# Designing a nanobody against ribosomal protein uL23

The target is the archaeal large ribosomal subunit protein uL23.

Target sequence: MKDYDVLINPLTTEKSVRLMESQNKLVFVVSPKSTKLEVKKAVETMFNVKVEKVNTQIQKGRKVALITLGADFSAMDIATKLGIL

Starting nanobody, numbered sequentially along the chain: QVKLEESGGGLVQAGGSLRLSCAASERPGVVISMAWFRQAPGAEREFVAVIYVLSDSTYYADSVKGRFTISRDNAKVTVYLQMNNLKREDTAVYFCAVRFLVRIRGYFYRYEYWGQGTQVTVSS

Here is the predicted structure of the unmutated complex.
């Protein structure tokens, strides 16, 4: 199953927490070979949520995904379940 | 050190059933997923099934869909694989894998642990 290896770990920087609170976004390090669609599916599978948008960028040699959740879902609630907050 | 122990393997006739179990000795963090893989002699290890703990979503390899069911214990780090209508091609060593998200000094790390394997042999 290809999506099994897409999400690596969450980022817990102050910027990431601000994005969770203000923009309903999760921030994850993801597999370098993953596509935005694979990231979307992996997040929806892992957390049973709807993803509105995925943006990716390279940070310090790692591929990082910024994942905007649908309005009916809370990035802060997910962060609590992961032990971030 | 997390240790995973599989059990429930054995010899069974085609068409029969087995239930595999895998238990983790400890929980160093949040359990993300529990999965089963298998390896037949001379073959590469292949994916069988996974359950994602936070959503309880399950996924199966095409070769086992409708015959195998993955489940877990809510109270323990324990995963099960109910295998029904077994075929000769299901003969393999079955391994469980558990992924934890562990927080160390403010950073999160994904750790994956594997069991030693349990033999499943399906005879004529």
């Amino acid at each position: 199953m290809k999506d099994y290896d897409v999400l690596i770990n969450p980022l817990t920087t102050e910027k990431s927490v601000r994005l969770m609170e203000s923009q309903n976004k999760l921030v994850f390090v993801v597999s370098p070979k993953s596509t935005k669609l694979e990231v979307k599916k992996a997040v929806e599978t892992m957390f049973n949520v709807k993803v509105e948008k995925v943006n990716t960028q390279i940070q310090k040699g790692r591929k990082v995904a910024l994942i905007t959740l649908g309005a009916d879902f809370s990035a802060m609630d997910i962060a609590t379940k992961l032990g971030i907050l | 050190q997390v240790k995973l122990e599989e059990s429930g393997g054995g010899l069974v006739q085609a068409g029969g059933s087995l239930r595999l179990s895998c238990a983790a000795s400890e929980r160093p963090g949040v359990v993300i997923s529990m999965a089963w893989f298998r390896q037949a002699p001379g073959a590469e290890r292949e994916f069988v099934a996974v359950i994602y703990v936070l959503s309880d979503s399950t996924y199966y390899a095409d070769s086992v869909k409708g015959r195998f069911t993955i489940s877990r214990d809510n109270a323990k780090v324990t995963v099960y694989l109910q295998m029904n209508n077994l075929k000769r091609e299901d003969t393999a060593v079955y391994f469980c894998a558990v992924r934890f998200l562990v927080r160390i000094r403010g950073y999160f790390y994904r750790y994956e642990y594997w069991g030693q394997g349990t033999q499943v042999t399906v005879s004529s």

All structures and effects on binding described here come from computer modelling, not from experiments.

## Positions across the CDR loops

Round 1. What does R99Y, in the binder's CDR3, do to the starting design?

Prediction: The effect is strongly negative. Binder Arg99 packs against target Tyr4, hydrogen-bonds to its backbone and forms a salt bridge with target Asp5. With tyrosine there, the model cannot place the binder reliably. A neutral, rigid ring is probably a poor substitute for a long, positively charged side chain. The starting design remains the incumbent, the best design so far.

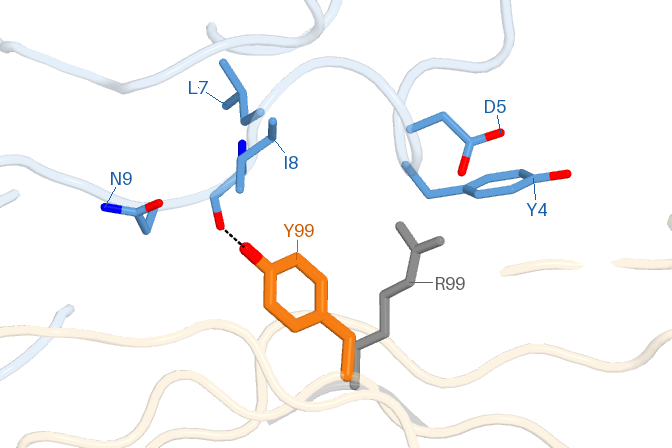
R99Y near target Tyr4 and Asp5, with the old side chain gray, the new one orange and target residues blue. These views use one predicted model apiece and draw its polar contacts as dashes; a bond that most other predictions lack is treated as absent in the text.

Round 2. How do S33A in CDR1 and G106S in CDR3 fare together?

Prediction: The effect is neutral, and neither is kept. Binder residue 33 only grazes target Tyr4 as either serine or alanine. Residue 106 keeps its hydrogen bond to target Thr12, which uses the binder's backbone and so needs no particular side chain. Binder Tyr52 gains packing on target Tyr4, with no net benefit.

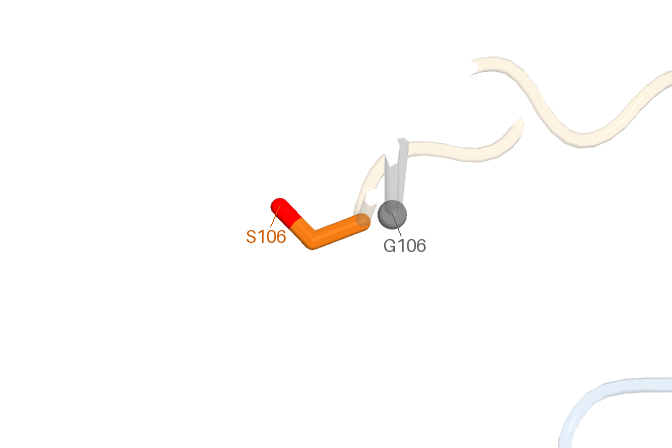
G106S, with no target residue near enough to be drawn.

Round 3. What follows from pairing S57D in CDR2 with R110Q in CDR3?

Prediction: The variant is a far poorer predicted binder and is dropped. In the incumbent, binder Ser57 and Arg110 hydrogen-bond to the backbone of target Thr45 and Leu7, respectively. The variant has no dependable pose. Aspartate cannot normally donate a hydrogen bond as serine does, but either replacement could be responsible.

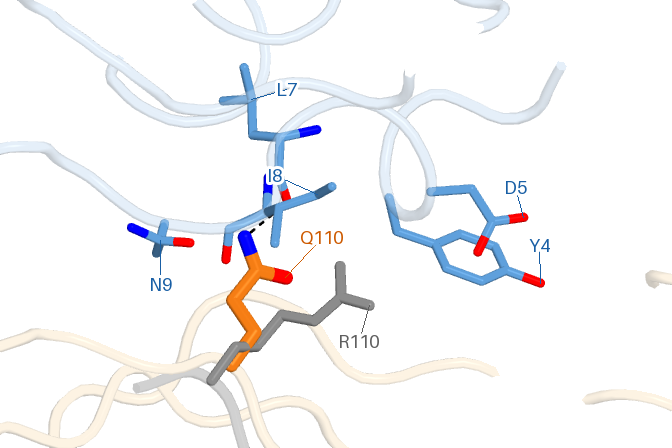
R110Q beside target Tyr4, Asp5, Leu7, Ile8 and Asn9.

Round 4. How does the design respond to S55I in CDR2?

Prediction: It is far inferior by the score, so serine stays. Binder Ser55 hydrogen-bonds to the backbone of target Thr45 and Met46, at the end of a helix, and packs against target Phe47 and Asn48. Isoleucine removes the hydroxyl and adds branched bulk, which may explain why no convincing complex emerges.

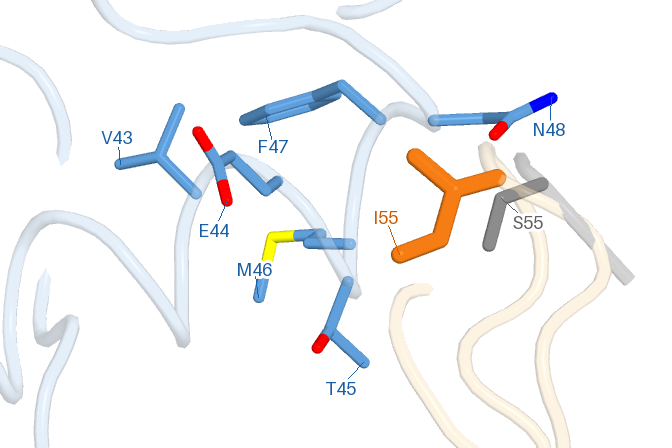
S55I overlaid on the earlier design's pose, beside target Thr45, Met46, Phe47 and Asn48.

## CDR3 along the target's strand

Round 5. What is the effect of R110S in CDR3?

Prediction: It is positive, and this variant becomes the incumbent. Binder Arg110 gives up its hydrogen bond to the backbone of target Leu7, and the serine only brushes target Ile8 and Asn9. Binder Glu112 gains packing on target Tyr4, while binder Gly106 loses its bond to target Thr12. These contacts do not readily explain the gain, though a smaller side chain may let the loop settle more easily.

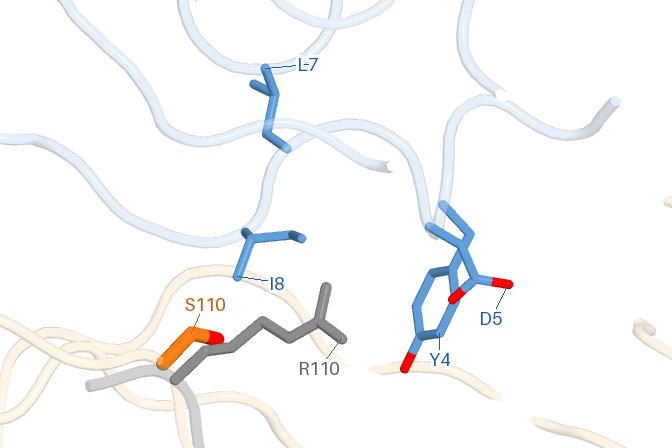
R110S near target Tyr4, Asp5, Leu7 and Ile8.

Round 6. What happens with F108G, also in CDR3?

Prediction: The variant is about level by the score and is not adopted. Binder Phe108 packs on target Thr12, Gly83 and Ile84, whereas glycine makes only glancing contact with that area. Binder Leu101 and Arg103 now pack on target Ile84, and Arg103 hydrogen-bonds to the backbone of target Leu85. The rest of the loop appears to compensate for the missing ring.

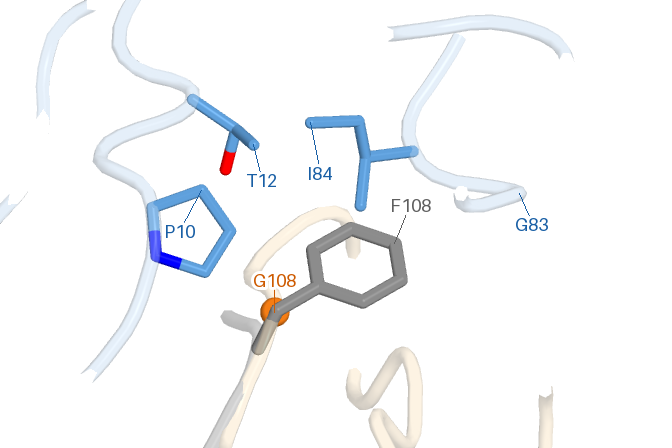
F108G beside target Pro10, Thr12, Gly83 and Ile84.

Round 7. How does Y109F, at the next CDR3 position, compare?

Prediction: The effect is negligible, and the incumbent stands. Binder Tyr109 lies just within reach of target Asn9, and phenylalanine makes no lasting contact with the target. The tyrosine hydroxyl seems to contribute little at this edge of the interface.

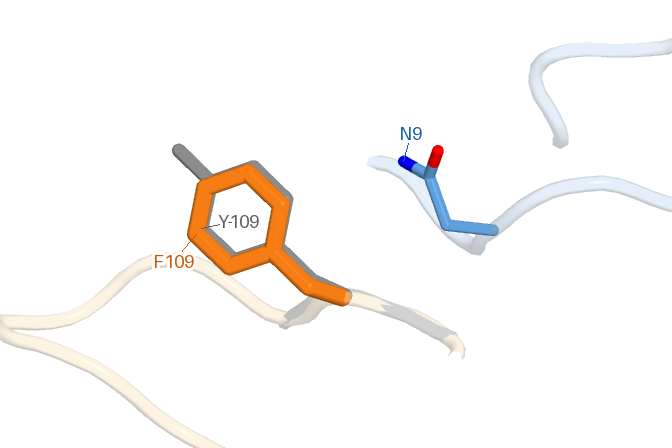
Y109F near target Asn9.

## CDR1, CDR2 and accompanying CDR3 positions

Round 8. What comes of V30T in CDR1?

Prediction: The variant is a better predicted binder and takes over as incumbent. Binder Val30 packs against target Leu82. Threonine keeps that packing and adds a hydrogen bond to the same residue's backbone. It has nearly valine's shape, with a hydroxyl in place of a methyl, so it probably satisfies a polar group without disturbing the fit.

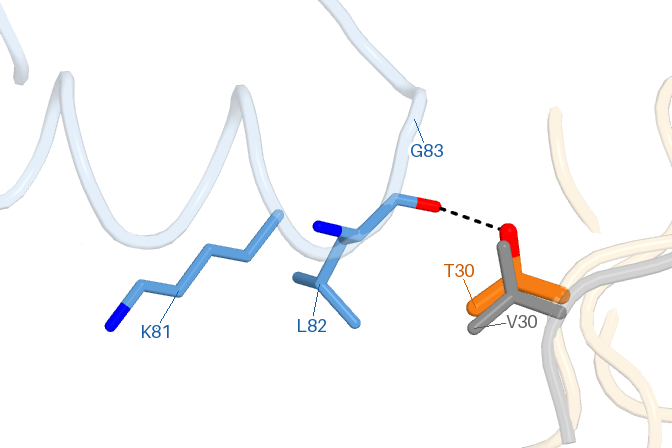
V30T beside target Lys81, Leu82 and Gly83.

Round 9. How do Y52M and S57G, both in CDR2, perform?

Prediction: Their predicted effect is strongly negative, and both are discarded. Binder Tyr52 packs on target Thr45 and Met46, while binder Ser57 touches Thr45 and hydrogen-bonds to its backbone. The variant cannot be positioned with confidence. Losing a flat ring and a hydroxyl may loosen the hold on this helix, although the individual effects cannot be separated.

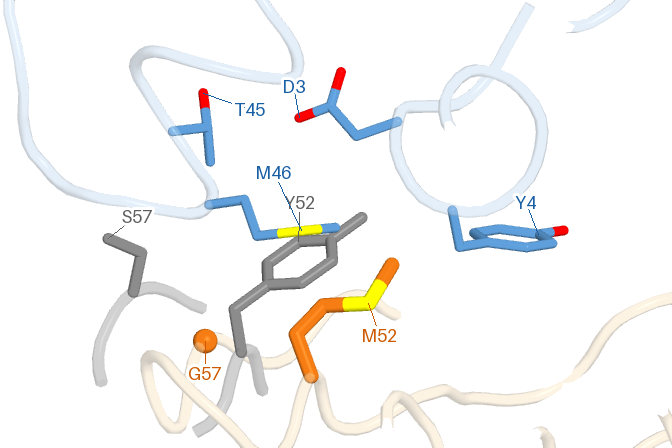
Y52M and S57G near target Asp3, Tyr4, Thr45 and Met46.

Round 10. What about I32Y in CDR1 combined with Y52N in CDR2?

Prediction: This design is far inferior by the score and is set aside. Binder Ile32 and Tyr52 both rest against target Met46, with Tyr52 also covering Thr45. The new pair yields no reliable binding mode. Tyrosine might crowd position 32, or the small, polar asparagine might cover the methionine poorly.

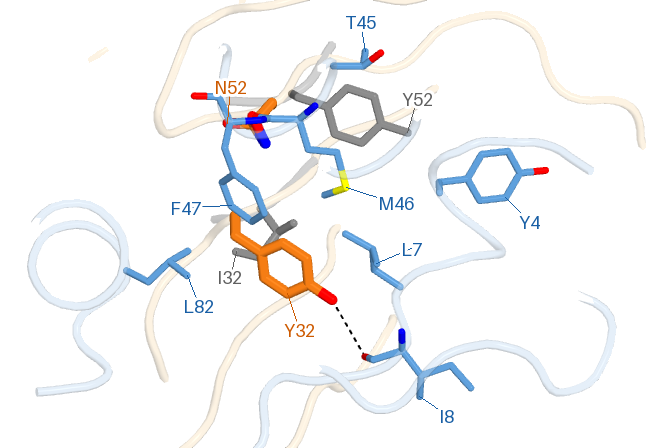
I32Y and Y52N among target Tyr4, Thr45, Met46, Phe47 and Leu82.

Round 11. What results from T30P in CDR1 together with R99Y in CDR3?

Prediction: The result is a much poorer predicted binder, with no trustworthy pose, and the incumbent holds. Proline lacks the hydroxyl with which binder Thr30 can bond to the backbone of target Leu82, and tyrosine cannot reproduce binder Arg99's salt bridge to target Asp5. R99Y alone was very damaging in round 1, so this says little about proline itself.

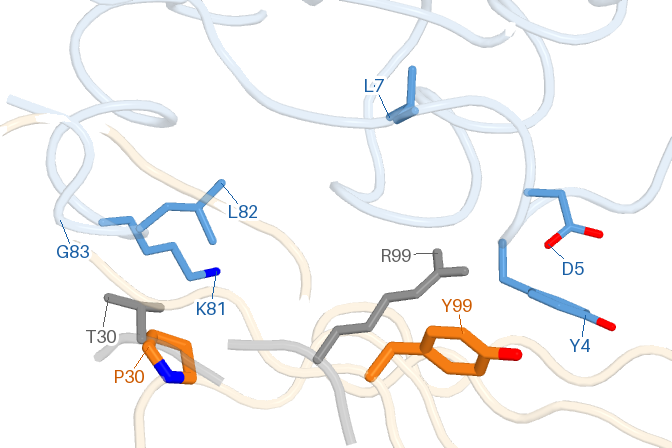
T30P and R99Y, with target Tyr4, Asp5, Lys81, Leu82 and Gly83.

Round 12. How does Y52R in CDR2 fare alongside F108Y in CDR3?

Prediction: The effect is negative by a wide margin, and neither is retained. Binder Tyr52 packs on target Thr45 and Met46, and binder Phe108 on target Thr12, Gly83 and Ile84. The model finds no settled placement for the variant. Since position 108 tolerated even glycine, suspicion falls on a charge near the methionine, though the added hydroxyl at 108 could also interfere.

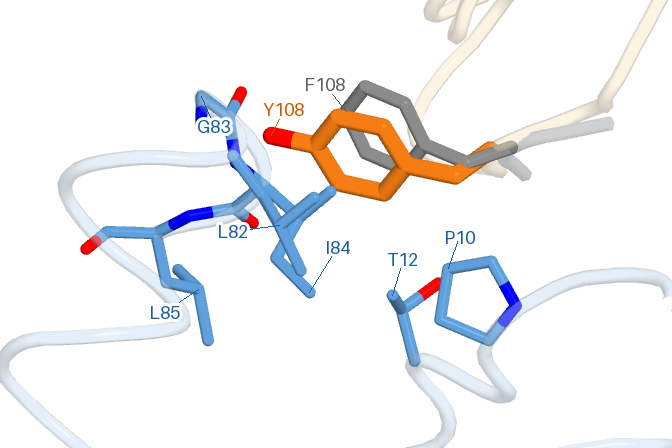
F108Y overlaid on the earlier design's pose, near target Pro10, Thr12, Gly83 and Ile84.

Round 13. What do I32L in CDR1 and Y109R in CDR3 do together?

Prediction: The design is superior by the score, and both enter the incumbent. Binder Ile32 packs on target Met46, whereas leucine only skims target Leu82. Binder Arg109, like the tyrosine before it, makes slight contact with target Asn9. The new interaction comes from neighbouring binder Ser110, which hydrogen-bonds to the backbone of target Ile8. The benefit may therefore be indirect, and neither replacement can be credited alone.

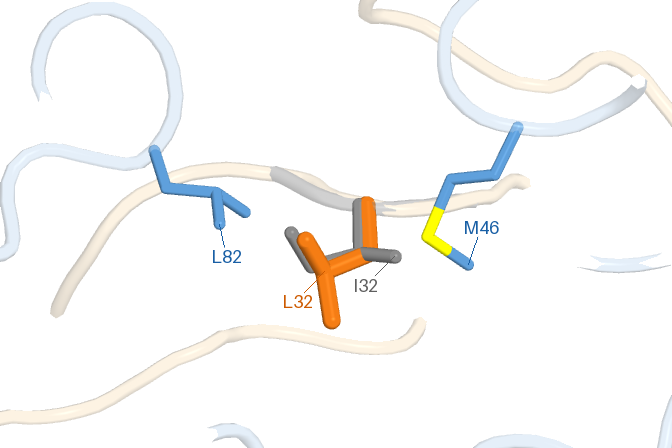
I32L near target Met46 and Leu82.

## Around target Thr45, Tyr4 and Ile8

Round 14. Where do S57N in CDR2 and S110E in CDR3 leave the design?

Prediction: They leave it a far poorer predicted binder and are not kept. Binder Asn57 preserves serine's hydrogen bond to the backbone of target Thr45. Binder Glu110 loses the bond to target Ile8 and only grazes Ile8 and Asn9, while binder Tyr59 comes away from target Met1. These modest changes do not clearly account for so large a drop.

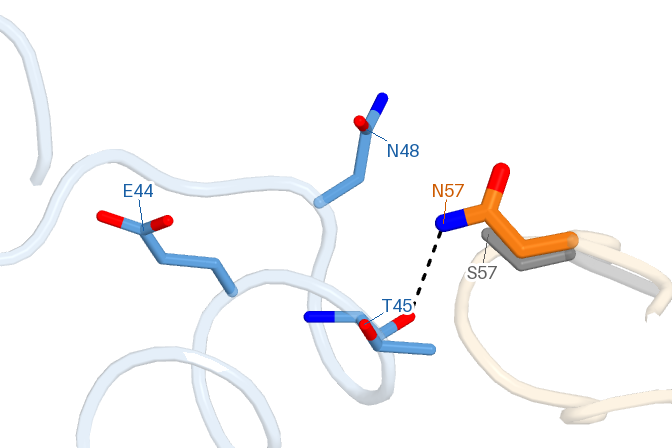
S57N beside target Glu44, Thr45 and Asn48.

Round 15. What does R99Q in CDR3 do?

Prediction: Its effect is strongly negative, so arginine stays. The shorter, uncharged glutamine only brushes target Tyr4 and Leu7, losing the hydrogen bond and packing with Tyr4 and the salt bridge with target Asp5. Binder Ala35 and Val50 also lose Tyr4, and binder Phe47 loses target Met1, although binder Leu32 gains packing on target Met46. Taken with round 1, this suggests that arginine's reach and charge help seat the surrounding interface.

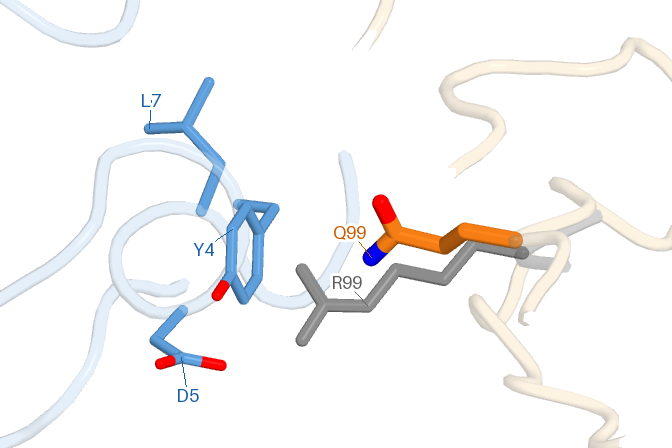
R99Q near target Tyr4, Asp5 and Leu7.

Round 16. How do A35F in CDR1 and S57Y in CDR2 compare with the incumbent?

Prediction: They give a better predicted binder, and both are carried forward. Binder Phe35 packs on target Tyr4 as alanine did, but offers a larger surface. Binder Tyr57 exchanges the hydrogen bond to target Thr45 for packing against it.

Binder Phe47 and Tyr52 now pack on target Tyr4 too, and Tyr52 hydrogen-bonds to its backbone. Meanwhile, binder Phe37 loses Tyr4, and binder Phe47 and Tyr59 lose target Met1. A closer aromatic enclosure of Tyr4 is a plausible reason for the gain, but the credit belongs to the pair.

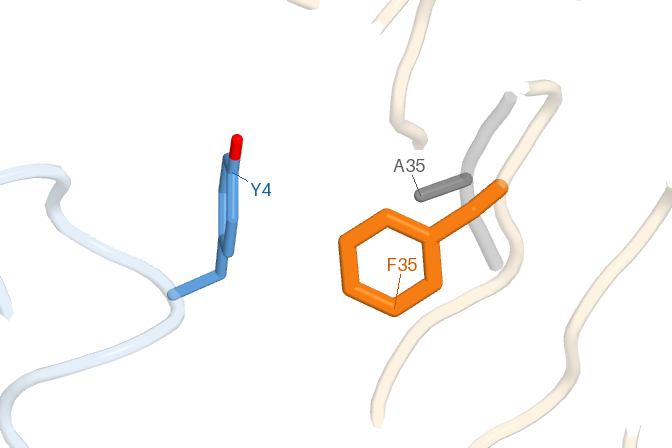
A35F beside target Tyr4.

Round 17. What happens when S110E is made alone in CDR3?

Prediction: The effect is about neutral, and the incumbent keeps serine. Binder Ser110's hydrogen bond to the backbone of target Ile8 gives way to faint contact with target Leu7 and Ile8, so that bond appears dispensable here. This points toward Asn57, or the combination, as the problem in round 14, although the surrounding design has since changed.

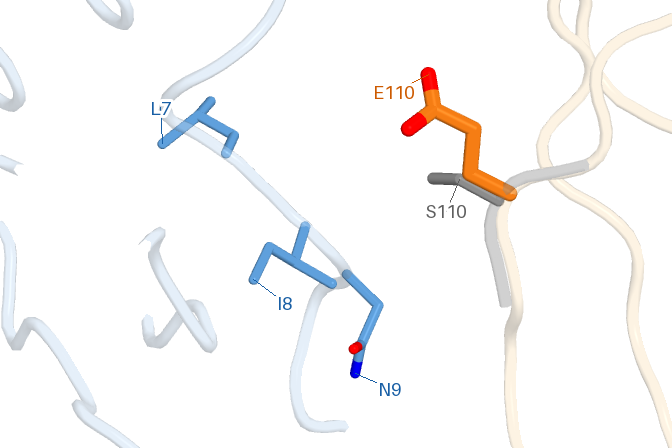
S110E near target Leu7, Ile8 and Asn9.

## The whole interface

The best design comes from round 16 and carries V30T, I32L, A35F, S57Y, Y109R and R110S. It is a far better predicted binder than the start, and its interface is modelled with confidence.

Final sequence: QVKLEESGGGLVQAGGSLRLSCAASERPGTVLSMFWFRQAPGAEREFVAVIYVLSDYTYYADSVKGRFTISRDNAKVTVYLQMNNLKREDTAVYFCAVRFLVRIRGYFRSYEYWGQGTQVTVSS

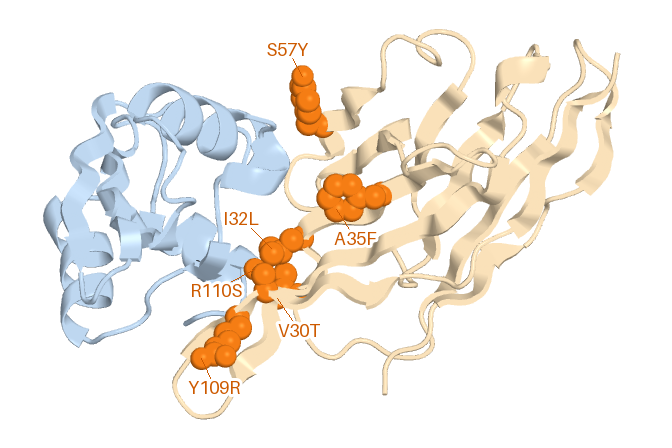
The final complex, with the target pale blue, the binder pale orange and side chains that differ from the start as orange spheres.

Around target Tyr4, the predictions favor a largely aromatic enclosure made of binder Phe35, Phe47, Val50 and Tyr52. They also favor arginine at binder position 99, where tyrosine and glutamine are both very costly. In the final model, Arg99 keeps its hydrogen bond to the Tyr4 backbone, though the salt bridge to target Asp5 is no longer seen.

At the target helix bearing Thr45 and Met46, the predictions favor a small hydrogen-bonding serine at binder position 55 and disfavor isoleucine. Tyrosine is the safest choice at 52, since every variant replacing it fares badly, albeit always with a second change. At 57, tyrosine is part of an improved design, while aspartate, glycine and asparagine appear only in much poorer pairs.

Near target Leu82, the favored arrangement combines nonpolar packing from binder Leu54 and Leu101 with Thr30, which both packs and hydrogen-bonds. Binder positions 108 to 110 are more forgiving: the ring at 108 is dispensable, 109 makes little contact, and serine is preferred to arginine at 110. The predictions favor exploring there while preserving binder Tyr52, Ser55 and Arg99.